What a Bacterial Ferredoxin-Type Protein Asks of an Antibody

The surface covered here is a compact patch in which greasy side chains sit beside strongly charged ones, on both helices and loops. It belongs to a bacterial 4Fe-4S ferredoxin-type domain-containing protein, and the binder is an antibody Fv with a heavy chain (HC) and a light chain (LC). Ferredoxin-type domains typically hold iron-sulfur clusters that carry electrons.

All structures and all binding outcomes described below come from computation; none has been measured, and whether any of these designs truly binds is unknown.

Target sequence: MSLFDFFLKSEVNPRDLKDKTLKVNKTRCPQNHRCPSVRACPVGALTQDKYEAPKIDLKKCVKCGKCLRVCPTGAISFQ
Starting binder, HC then LC: VH: EVQLVESGGGLVQPGGSLRLSCAASGFTLEGYWMHWVRQAPGKGLEWVAYILAEGNLTYYADSVKGRFTISADTSKNTAYLQMNSLRAEDTAVYYCARSGKPYDPNYTALIYWGQGTLVTVSS VL: DIQMTQSPSSLSASVGDRVTITCRASQSISDNLAWYQQKPGKAPKLLIYSATSLQSGVPSRFSGSRSGTDFTLTISSLQPEDFATYYCQQTFDYTRTFGQGTKVEIK

The two are predicted to dock like this:
């Protein structure tokens, strides 16, 4: 998924995300399920040890935002 | 303007089936979490199921697992709730609701609600 | 499932009163709690998200607070249009449990 496709589907202005990175807020994650964001990442930037909050490899991340959209608990955001 | 219109409610016998529709307008359904929440007469709100059509992610309350199926048809901008093996305790007004935008702070909350559709399960 | 225990189940108050409704989570849910208002015959309306944040268009007399797993909705000066039932909902877990509701009646 390109960054352009992401913004069209999300109705988000790309300027608002230019200087931000994806972050996981551990305290907002229930840490009791296999994380859907790990499977959803098209570039394999997310990993999970057991049921802990996922970790994001920012070197692999292309800022597509799919991990944020598939997380129903709001634990992942751009910051 | 965001609008959600539920339809498909009615009277059905125990063990029967019914399909509810939630027609969405004013936004593209595919990128938003869509919820069904029900309310039995005189009772509180009960979450039923929710879906993200992007990625086909679905979640169900234990009380409806195996009997209800939530789905979406993005070409019709419509979410559905297929209800099978209906029981008297499924009698409720069923609301369709949409989450906040993915990047807004109210993302996990239910911002827009339809008018509800009544399902009555009675012998 | 995370249980949300809401109290009281009902209350009566006069116009102008300060009204407090509480919701307790059976485990830590961070600030992942929403408050809804429902008037008779109508769909619910979001009041508060993330425990303390006021939804756009909601009057400033409504506020939310959190202490650990205890959450509070406060109406600082009750108005006649605030006759309604109020629900909390946890948005922390994949289950999206509501509290049982609190009916607010105007004397």
């Amino acid at each position: 998924m390109s960054l352009f496709d992401f913004f069209l589907k999300s109705e988000v202005n790309p300027r608002d995300l230019k200087d931000k990175t994806l972050k996981v807020n551990k305290t907002r994650c229930p840490q009791n399920h296999r994380c859907p964001s790990v499977r959803a990442c098209p570039v394999g930037a997310l990993t999970q040890d057991k049921y802990e909050a996922p970790k994001i490899d920012l070197k692999k991340c292309v800022k597509c935002g799919k991990c944020l959209r598939v997380c129903p608990t709001g634990a992942i955001s751009f910051q | 303007e965001v609008q959600l219109v539920e339809s498909g409610g009615g009277l059905v016998q125990p063990g029967g089936s019914l399909r509810l529709s939630c027609a969405a307008s004013g936004f593209t359904l595919e990128g938003y979490w869509m919820h069904w929440v029900r309310q039995a007469p005189g009772k509180g709100l009960e979450w039923v199921a929710y879906i993200l059509a992007e990625g086909n992610l679905t979640y169900y309350a234990d009380s409806v697992k195996g009997r209800f199926t939530i789905s979406a048809d993005t070409s019709k901008n419509t979410a559905y709730l297929q209800m099978n093996s209906l029981r008297a305790e499924d009698t409720a007004v069923y609301y369709c609701a949409r989450s906040g935008k993915p990047y807004d702070p109210n993302y996990t909350a239910l911002i827009y609600w339809g008018q509800g559709t009544l399902v009555t399960v009675s012998s | 499932d995370i249980q949300m225990t809401q109290s009281p189940s009902s209350l009566s108050a006069s116009v102008g009163d300060r009204v407090t409704i509480t919701c307790r989570a059976s485990q830590s849910i961070s600030d992942n709690l929403a408050w809804y208002q429902q008037k008779p015959g109508k769909a619910p309306k979001l009041l508060i998200y993330s425990a303390t944040s006021l939804q756009s268009g909601v009057p400033s007399r409504f506020s939310g607070s959190r202490s650990g797993t205890d959450f509070t909705l406060t109406i600082s000066s009750l108005q006649p249009e605030d006759f309604a039932t109020y629900y909390c909902q946890q948005t922390f877990d994949y289950t999206r449990t509501f509290g049982q509701g609190t009916k607010v009646e105007i004397k």

Residues are counted straight along each chain, not by an antibody numbering scheme. In the starting model, HC Y103, in CDR-H3, lies among target F6, V12, L68 and F78. HC W33, in CDR-H1, covers target V70 and P72 and hydrogen-bonds to the backbone of target R69. From CDR-H2, HC L52 and L57 add greasy contact at target V70, while HC E54 forms a salt bridge with target R69. The light chain gathers around target R28: LC F92 in CDR-L3 rests on it, and LC D31 in CDR-L1 pairs with its charge. Each variant below is compared with the parent, meaning the best design so far.

Q: What happens to the starting parent with HC W33D + HC Y59K + LC N32Q + LC D93N?

A: Predicted affinity falls far, and the parent stays. W33 covers target V70 and P72, Y59 in CDR-H2 also touches P72, LC N32 hydrogen-bonds to target R28, and LC D93 to target N32. The variant's model is too uncertain to show what replaces these contacts. Trading aromatic W33 for a small acid probably costs greasy contact, but the four substitutions cannot be separated.

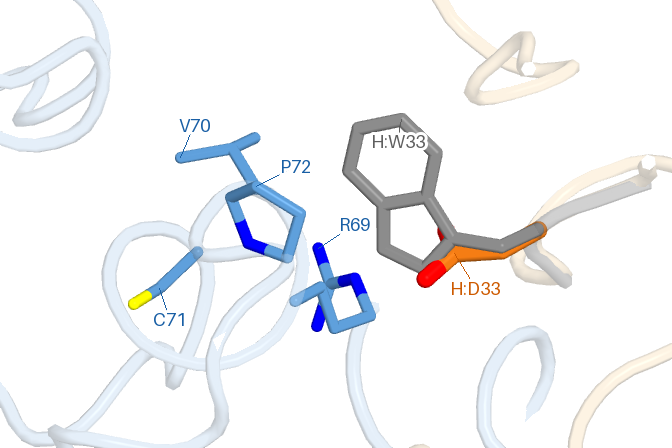
HC W33D laid onto the earlier design's pose: old side chain gray, new one orange, and target R69, V70, C71 and P72 blue. Throughout, dashed lines are the polar contacts of just the one model drawn; a bond that most other predictions lack is treated as absent in the text.

Q: And with HC W33Y + HC Y103S + HC T108I + LC N32T?

A: Predicted binding is far weaker, so nothing is carried forward. In the parent, Y103 fills a greasy site formed by target F6, V12, L68 and F78, and T108, also in CDR-H3, touches target T73. No trustworthy arrangement emerges for the new side chains. Serine is much too small to cover what Y103 covers, which may contribute, though the blame is shared among four changes.

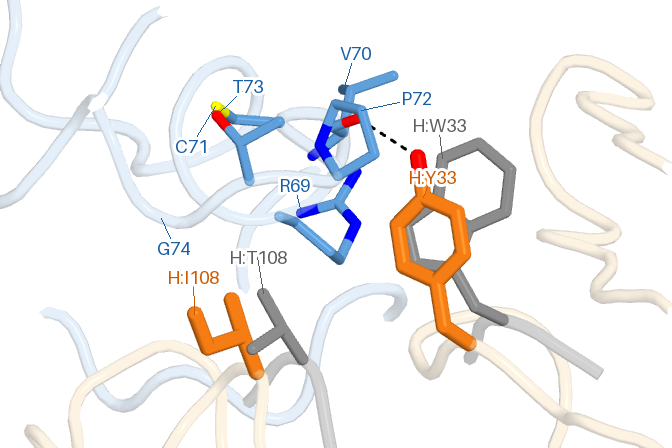
HC W33Y and HC T108I beside target R69, V70, C71, P72, T73 and G74.

Q: What does LC F92S do on its own?

A: It makes predicted affinity fall far, and the parent is kept. F92 sits in CDR-L3 against target R28, C29 and P30. With serine there, the model no longer places the interface reliably. Because this is a single substitution, the loss belongs to it; the likely reason is that serine lacks the bulk to cover those three residues.

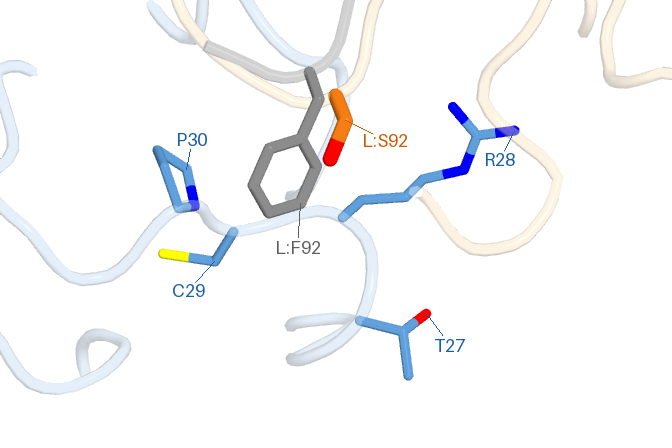
LC F92S beside target T27, R28, C29 and P30.

Q: What about HC L52V + HC Y103V + HC Y107L + LC D31W?

A: Predicted binding is much weaker, and the parent is unchanged. It loses, at once, the side chains that touch target V70 (L52), fill the F6 and F78 site (Y103), hydrogen-bond to the backbone of target L68 and R69 (Y107), and pair with the charge of target R28 (LC D31). The new contacts cannot be read with confidence. Less bulk at 103 and a lost charge at LC 31 are plausible causes, but none is isolated.

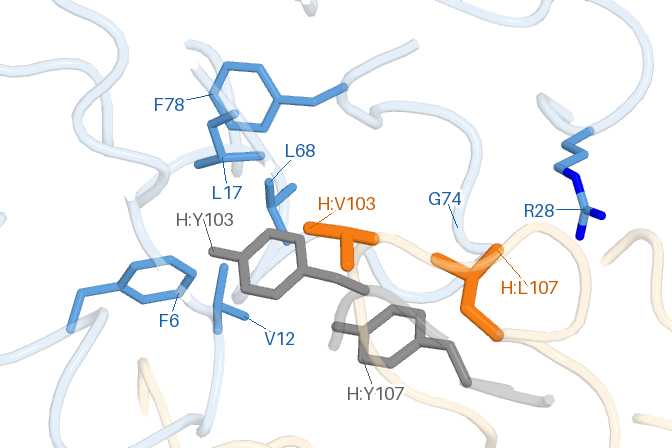
HC Y103V and HC Y107L beside target F6, V12, L17, R28, L68, G74 and F78.

Q: How does HC Y107P fare alone?

A: Predicted affinity rises, and Y107P joins the parent. This is not obvious from the contacts. Proline keeps the touch on target G74 but gives up the side-chain hydrogen bonds to the backbone of target L68 and R69. LC D31 and LC N32 also lose their bonds to target R28. In return, HC W33 reaches target C71, LC S30 touches target T27, and the backbone of HC P105 hydrogen-bonds to R28. These exchanges do not clearly explain the gain.

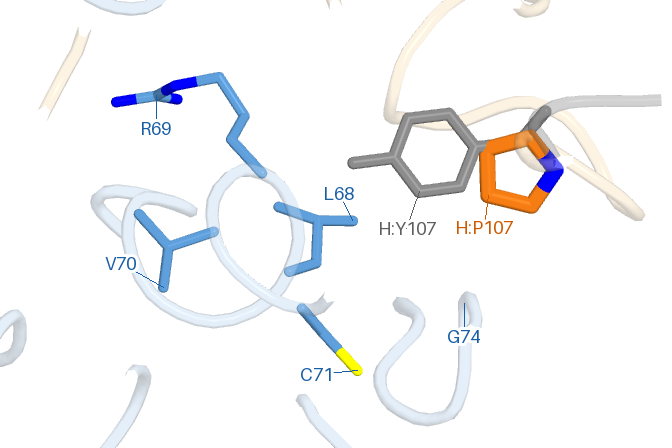
HC Y107P beside target L68, R69, V70, C71 and G74.

Q: With Y107P in place, what does LC F92L change?

A: Predicted affinity is essentially unchanged, so the parent keeps F92. Leucine rests on the same target residues as phenylalanine, R28, C29 and P30, while LC S30 loses its contact with target T27. The simplest inference is that greasy bulk, rather than an aromatic ring as such, is enough to hold this level.

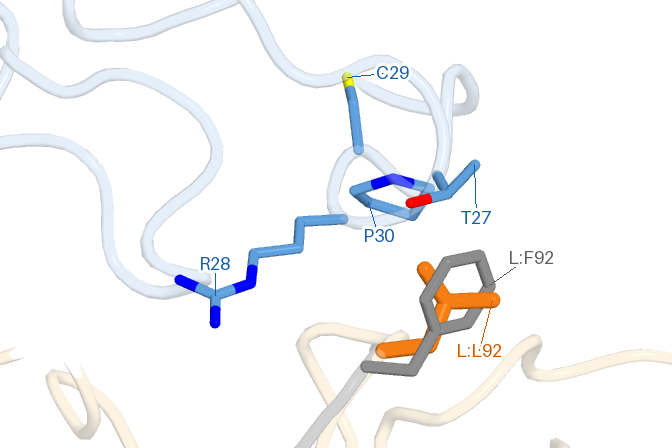
LC F92L beside target T27, R28, C29 and P30.

Q: What follows from LC S50R, in CDR-L2?

A: Predicted binding is weaker, and S50 remains. The serine is merely near target R28, whereas the arginine lies against it. LC D31 regains its salt bridge with R28, but the hydrogen bond from the backbone of HC P105 disappears. Two positive charges brought together probably repel, which would offset the extra contact.

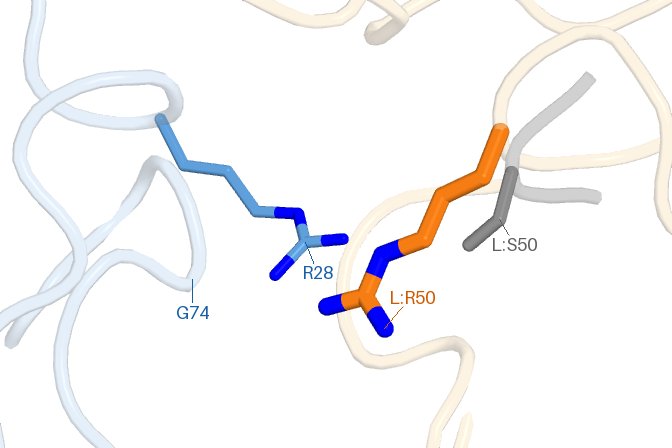
LC S50R beside target R28 and G74.

Q: And LC F92H?

A: Predicted binding is stronger, and F92H is carried forward alongside Y107P. Histidine still covers target R28 and P30 but leaves C29. LC D31 again forms a salt bridge with R28, while three contacts go: the HC P105 backbone bond to R28, the HC P107 touch on G74, and the LC N32 bond to the backbone of target T27. Perhaps a polar ring suits the neighborhood of charged R28 better than F or L, while keeping the bulk that S lacks.

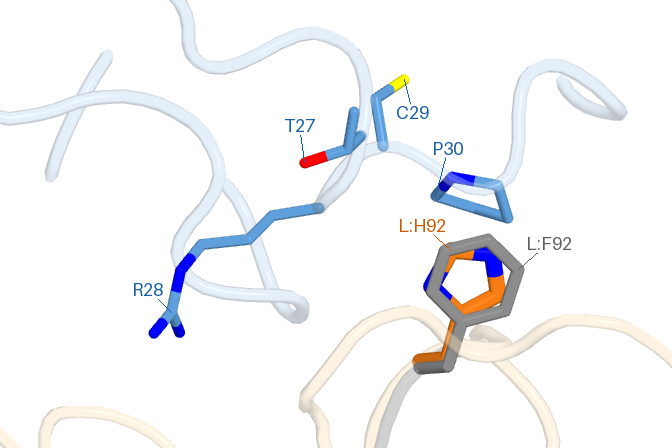
LC F92H beside target T27, R28, C29 and P30.

Q: What does HC F27D do in CDR-H1?

A: It lowers predicted affinity, and F27 stays. F27 makes only marginal contact with target E11. Aspartate places a second negative charge near that glutamate, and repulsion is the likely cost. HC Y103 also lets go of target F6.

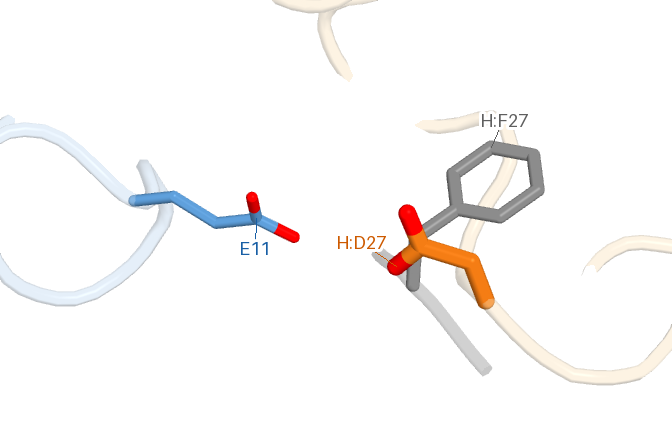
HC F27D beside target E11.

Q: What if HC G26Y + HC F27Y + HC Y32N + HC Y103F are made together?

A: Predicted binding is weaker, and none of the four is kept. The new tyrosines at 26 and 27 find no lasting contact with the target. N32 loses the hydrogen bond that Y32 makes to target E11. F103 still covers target V12, L68 and F78 and adds G65, but leaves F6 and L17. Gains elsewhere, HC L52 on R69 and a salt bridge from HC E54 to K66, do not compensate. The lost polar bond at 32 may matter, but the variant cannot isolate it.

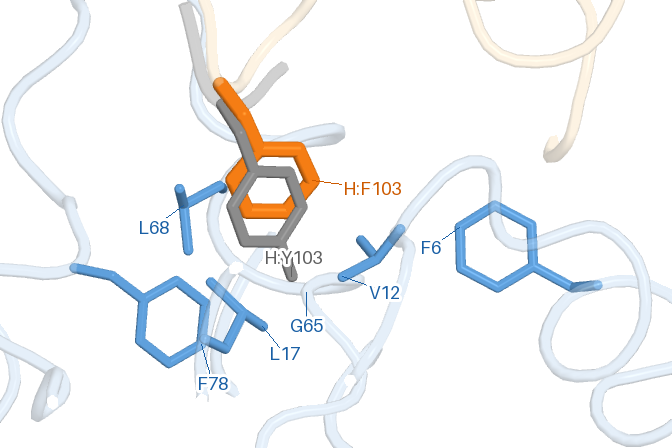
HC Y103F beside target F6, V12, L17, G65, L68 and F78.

Q: Is HC P102A, in CDR-H3, a small change?

A: In size, yes; in outcome, no: predicted affinity falls far, and P102 stays. The proline touches target S10 and R69, and the alanine only R69. Farther away, HC Y50 loses target P72 and LC Y94 loses target P36. Alanine's smaller side chain fits the missing S10 contact, though that alone hardly accounts for so large a drop.

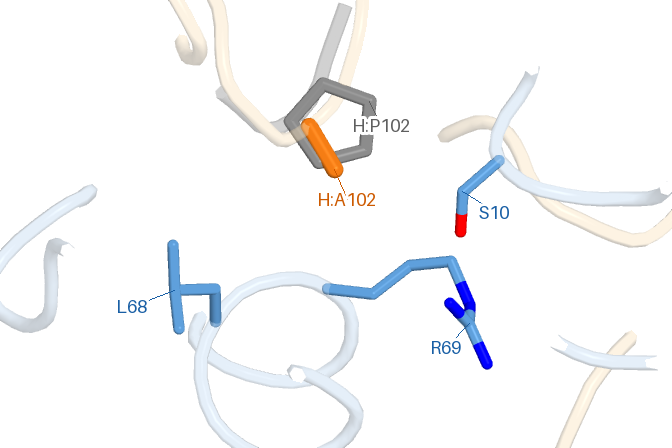
HC P102A beside target S10, L68 and R69.

Q: What comes of HC G31Y + HC D104E + LC N32Q + LC T91S?

A: Predicted affinity rises, and all four enter the parent together. Y31, in CDR-H1, now covers target L8 and K9, where glycine was only nearby. LC Q32 still touches target R28 and adds a hydrogen bond to the backbone of target T73. E104 has no stable target contact, just like D104, and LC S91 stays as marginal as T91. HC E54 also reaches K66, and HC Y59 reaches P72. The added bulk of Y31 is a plausible contributor, but credit remains shared.

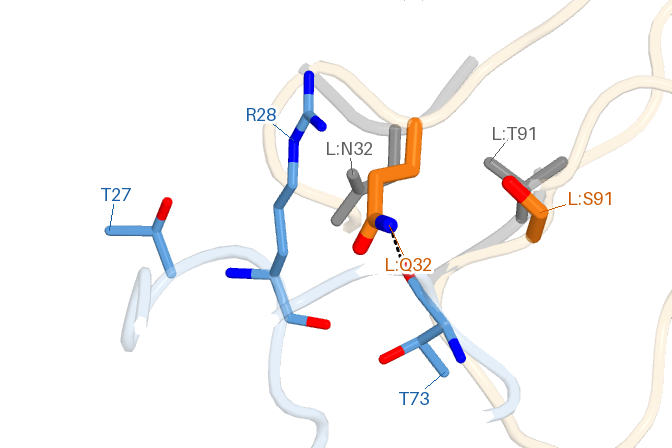
LC N32Q and LC T91S beside target T27, R28 and T73.

Q: What happens to this new parent with HC Y31G + HC E54D + LC Q32N + LC H92F?

A: Predicted binding is far weaker, and the parent stands. G31 gives up target L8 and K9. D54 keeps the salt bridge with R69 but not the contact with K66. LC N32 retains both contacts of Q32, and LC F92 regains C29. Meanwhile HC W33 leaves C71, HC Y59 leaves P72 and HC Y103 leaves L17, outweighing small gains by HC L52 and LC S30. The loss of bulk at 31 may contribute, without being separable from the rest.

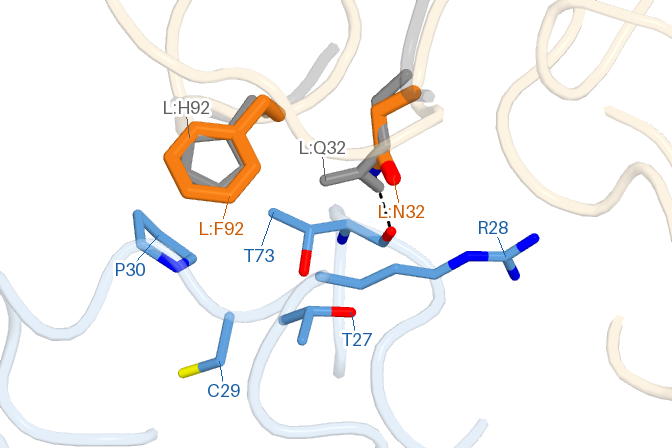
LC H92F and LC Q32N beside target T27, R28, C29, P30 and T73.

Q: What does LC D93P do by itself?

A: Predicted affinity falls far, and D93 is kept. Its hydrogen bond to target N32 is replaced by contact between the proline and target P30. The heavy chain shifts too: Y31 trades L8 for M1 and S10, L57 loses P36, and Y103 loses S10, although T28 gains a bond to the backbone of K9. A nonpolar side chain cannot replace the lost polar bond, which probably accounts for part of the drop.

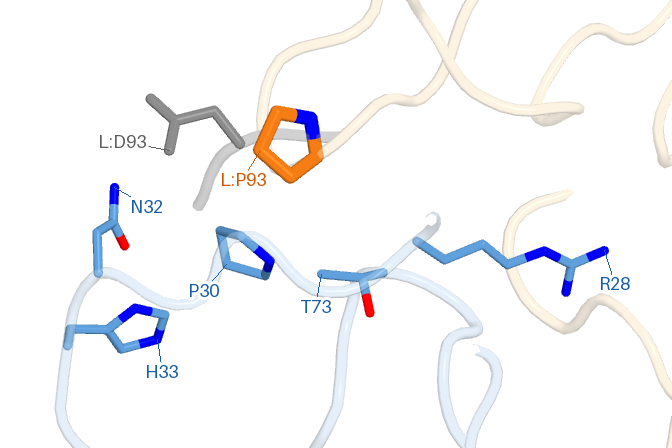
LC D93P beside target R28, P30, N32, H33 and T73.

Q: And HC E54D + HC K101P + LC Q32N + LC H92F?

A: Predicted binding is weaker, so the parent holds. D54 actually pairs with both target K66 and R69. P101, however, cannot replace the salt bridge between K101, in CDR-H3, and target E11. LC N32 keeps its bond to the T73 backbone but leaves R28, while LC F92 touches R28, C29 and P30. HC Y31, W33 and Y59 lose L8, C71 and P72 respectively. Losing the positive charge at 101 is a likely cost, though not an isolated one.

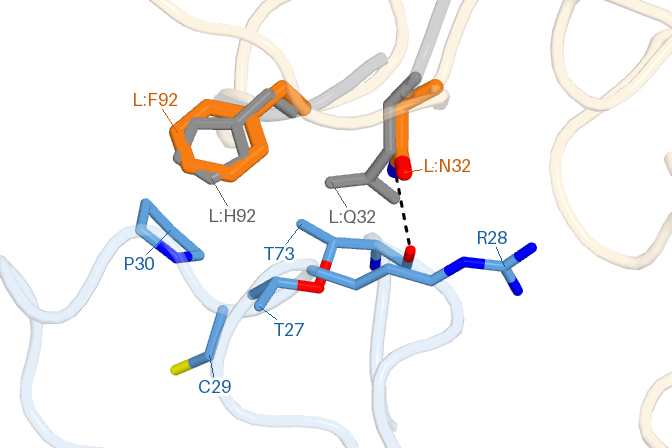
LC H92F and LC Q32N beside target T27, R28, C29, P30 and T73.

Q: Does LC D31N matter?

A: Hardly: predicted affinity stays level, and D31 remains in the parent. The neutral asparagine loses the salt bridge and is merely near target R28, while HC K101 gains contact with target E11. In this setting, the charge at LC 31 seems to add little.

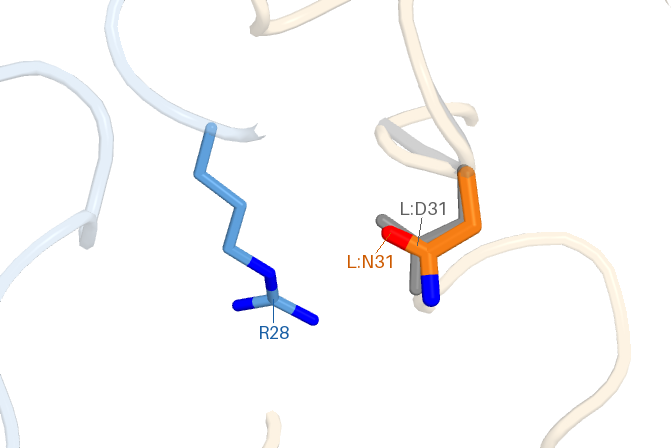
LC D31N beside target R28.

Q: And HC T28S, in CDR-H1?

A: Predicted binding is about equal, and T28 stays. Threonine is marginally close to target L8, serine to K9. HC Y31 loses L8, HC W33 loses C71 and LC D93 loses its bond to target N32, yet the outcome does not register these losses. The two small polar side chains are much alike.

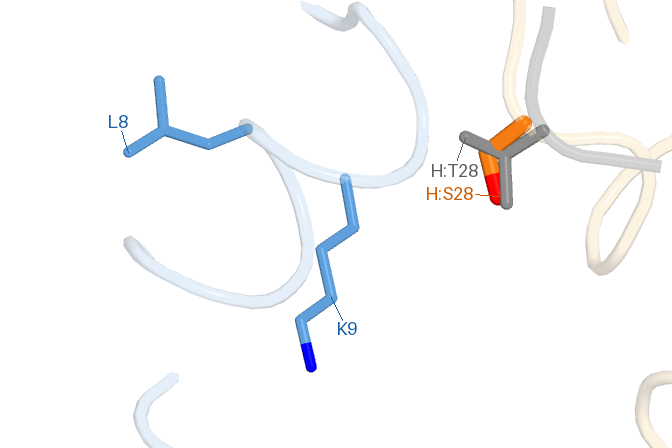
HC T28S beside target L8 and K9.

Q: Which design finishes best?

A: The parent carrying HC G31Y + HC D104E + HC Y107P + LC N32Q + LC T91S + LC F92H. Its predicted binding is far stronger than that of the starting design, and its modelled interface is confident.

Final design, HC then LC: VH: EVQLVESGGGLVQPGGSLRLSCAASGFTLEYYWMHWVRQAPGKGLEWVAYILAEGNLTYYADSVKGRFTISADTSKNTAYLQMNSLRAEDTAVYYCARSGKPYEPNPTALIYWGQGTLVTVSS VL: DIQMTQSPSSLSASVGDRVTITCRASQSISDQLAWYQQKPGKAPKLLIYSATSLQSGVPSRFSGSRSGTDFTLTISSLQPEDFATYYCQQSHDYTRTFGQGTKVEIK

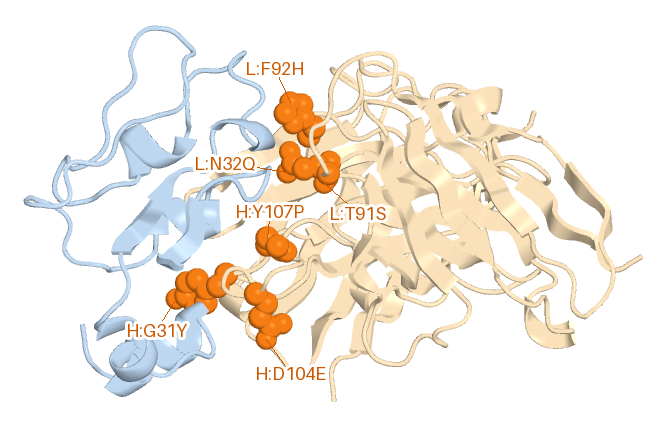
The whole final complex, with the target pale blue, the binder pale orange, and the side chains that differ from the start as orange spheres.

Q: What does this target want from a binder?

A: The predictions favor bulk over the greasy areas. HC 103 appears to want a large aromatic, ideally tyrosine, among target V12, L17, L68 and F78, and HC 33 seems to want tryptophan over V70, C71 and P72; both lessons rest on combined substitutions. Tyrosine at HC 31, over L8 and K9, has similar, shared support.

The single substitutions speak more clearly. They favor proline at HC 102 and HC 107, and aspartate at LC 93, facing target N32. At LC 92, histidine is preferred, phenylalanine and leucine are comparable, and serine is too small.

Charge should complement the surface. Acid at HC 54 suits R69 and K66, and lysine at HC 101 suits E11, though neither is tested alone. The predictions advise against a negative charge at HC 27, near E11, and a positive one at LC 50, near R28. LC 31 tolerates aspartate or asparagine, and HC 28 threonine or serine. LC 32 stays unsettled, since glutamine appears in both weaker and stronger combinations.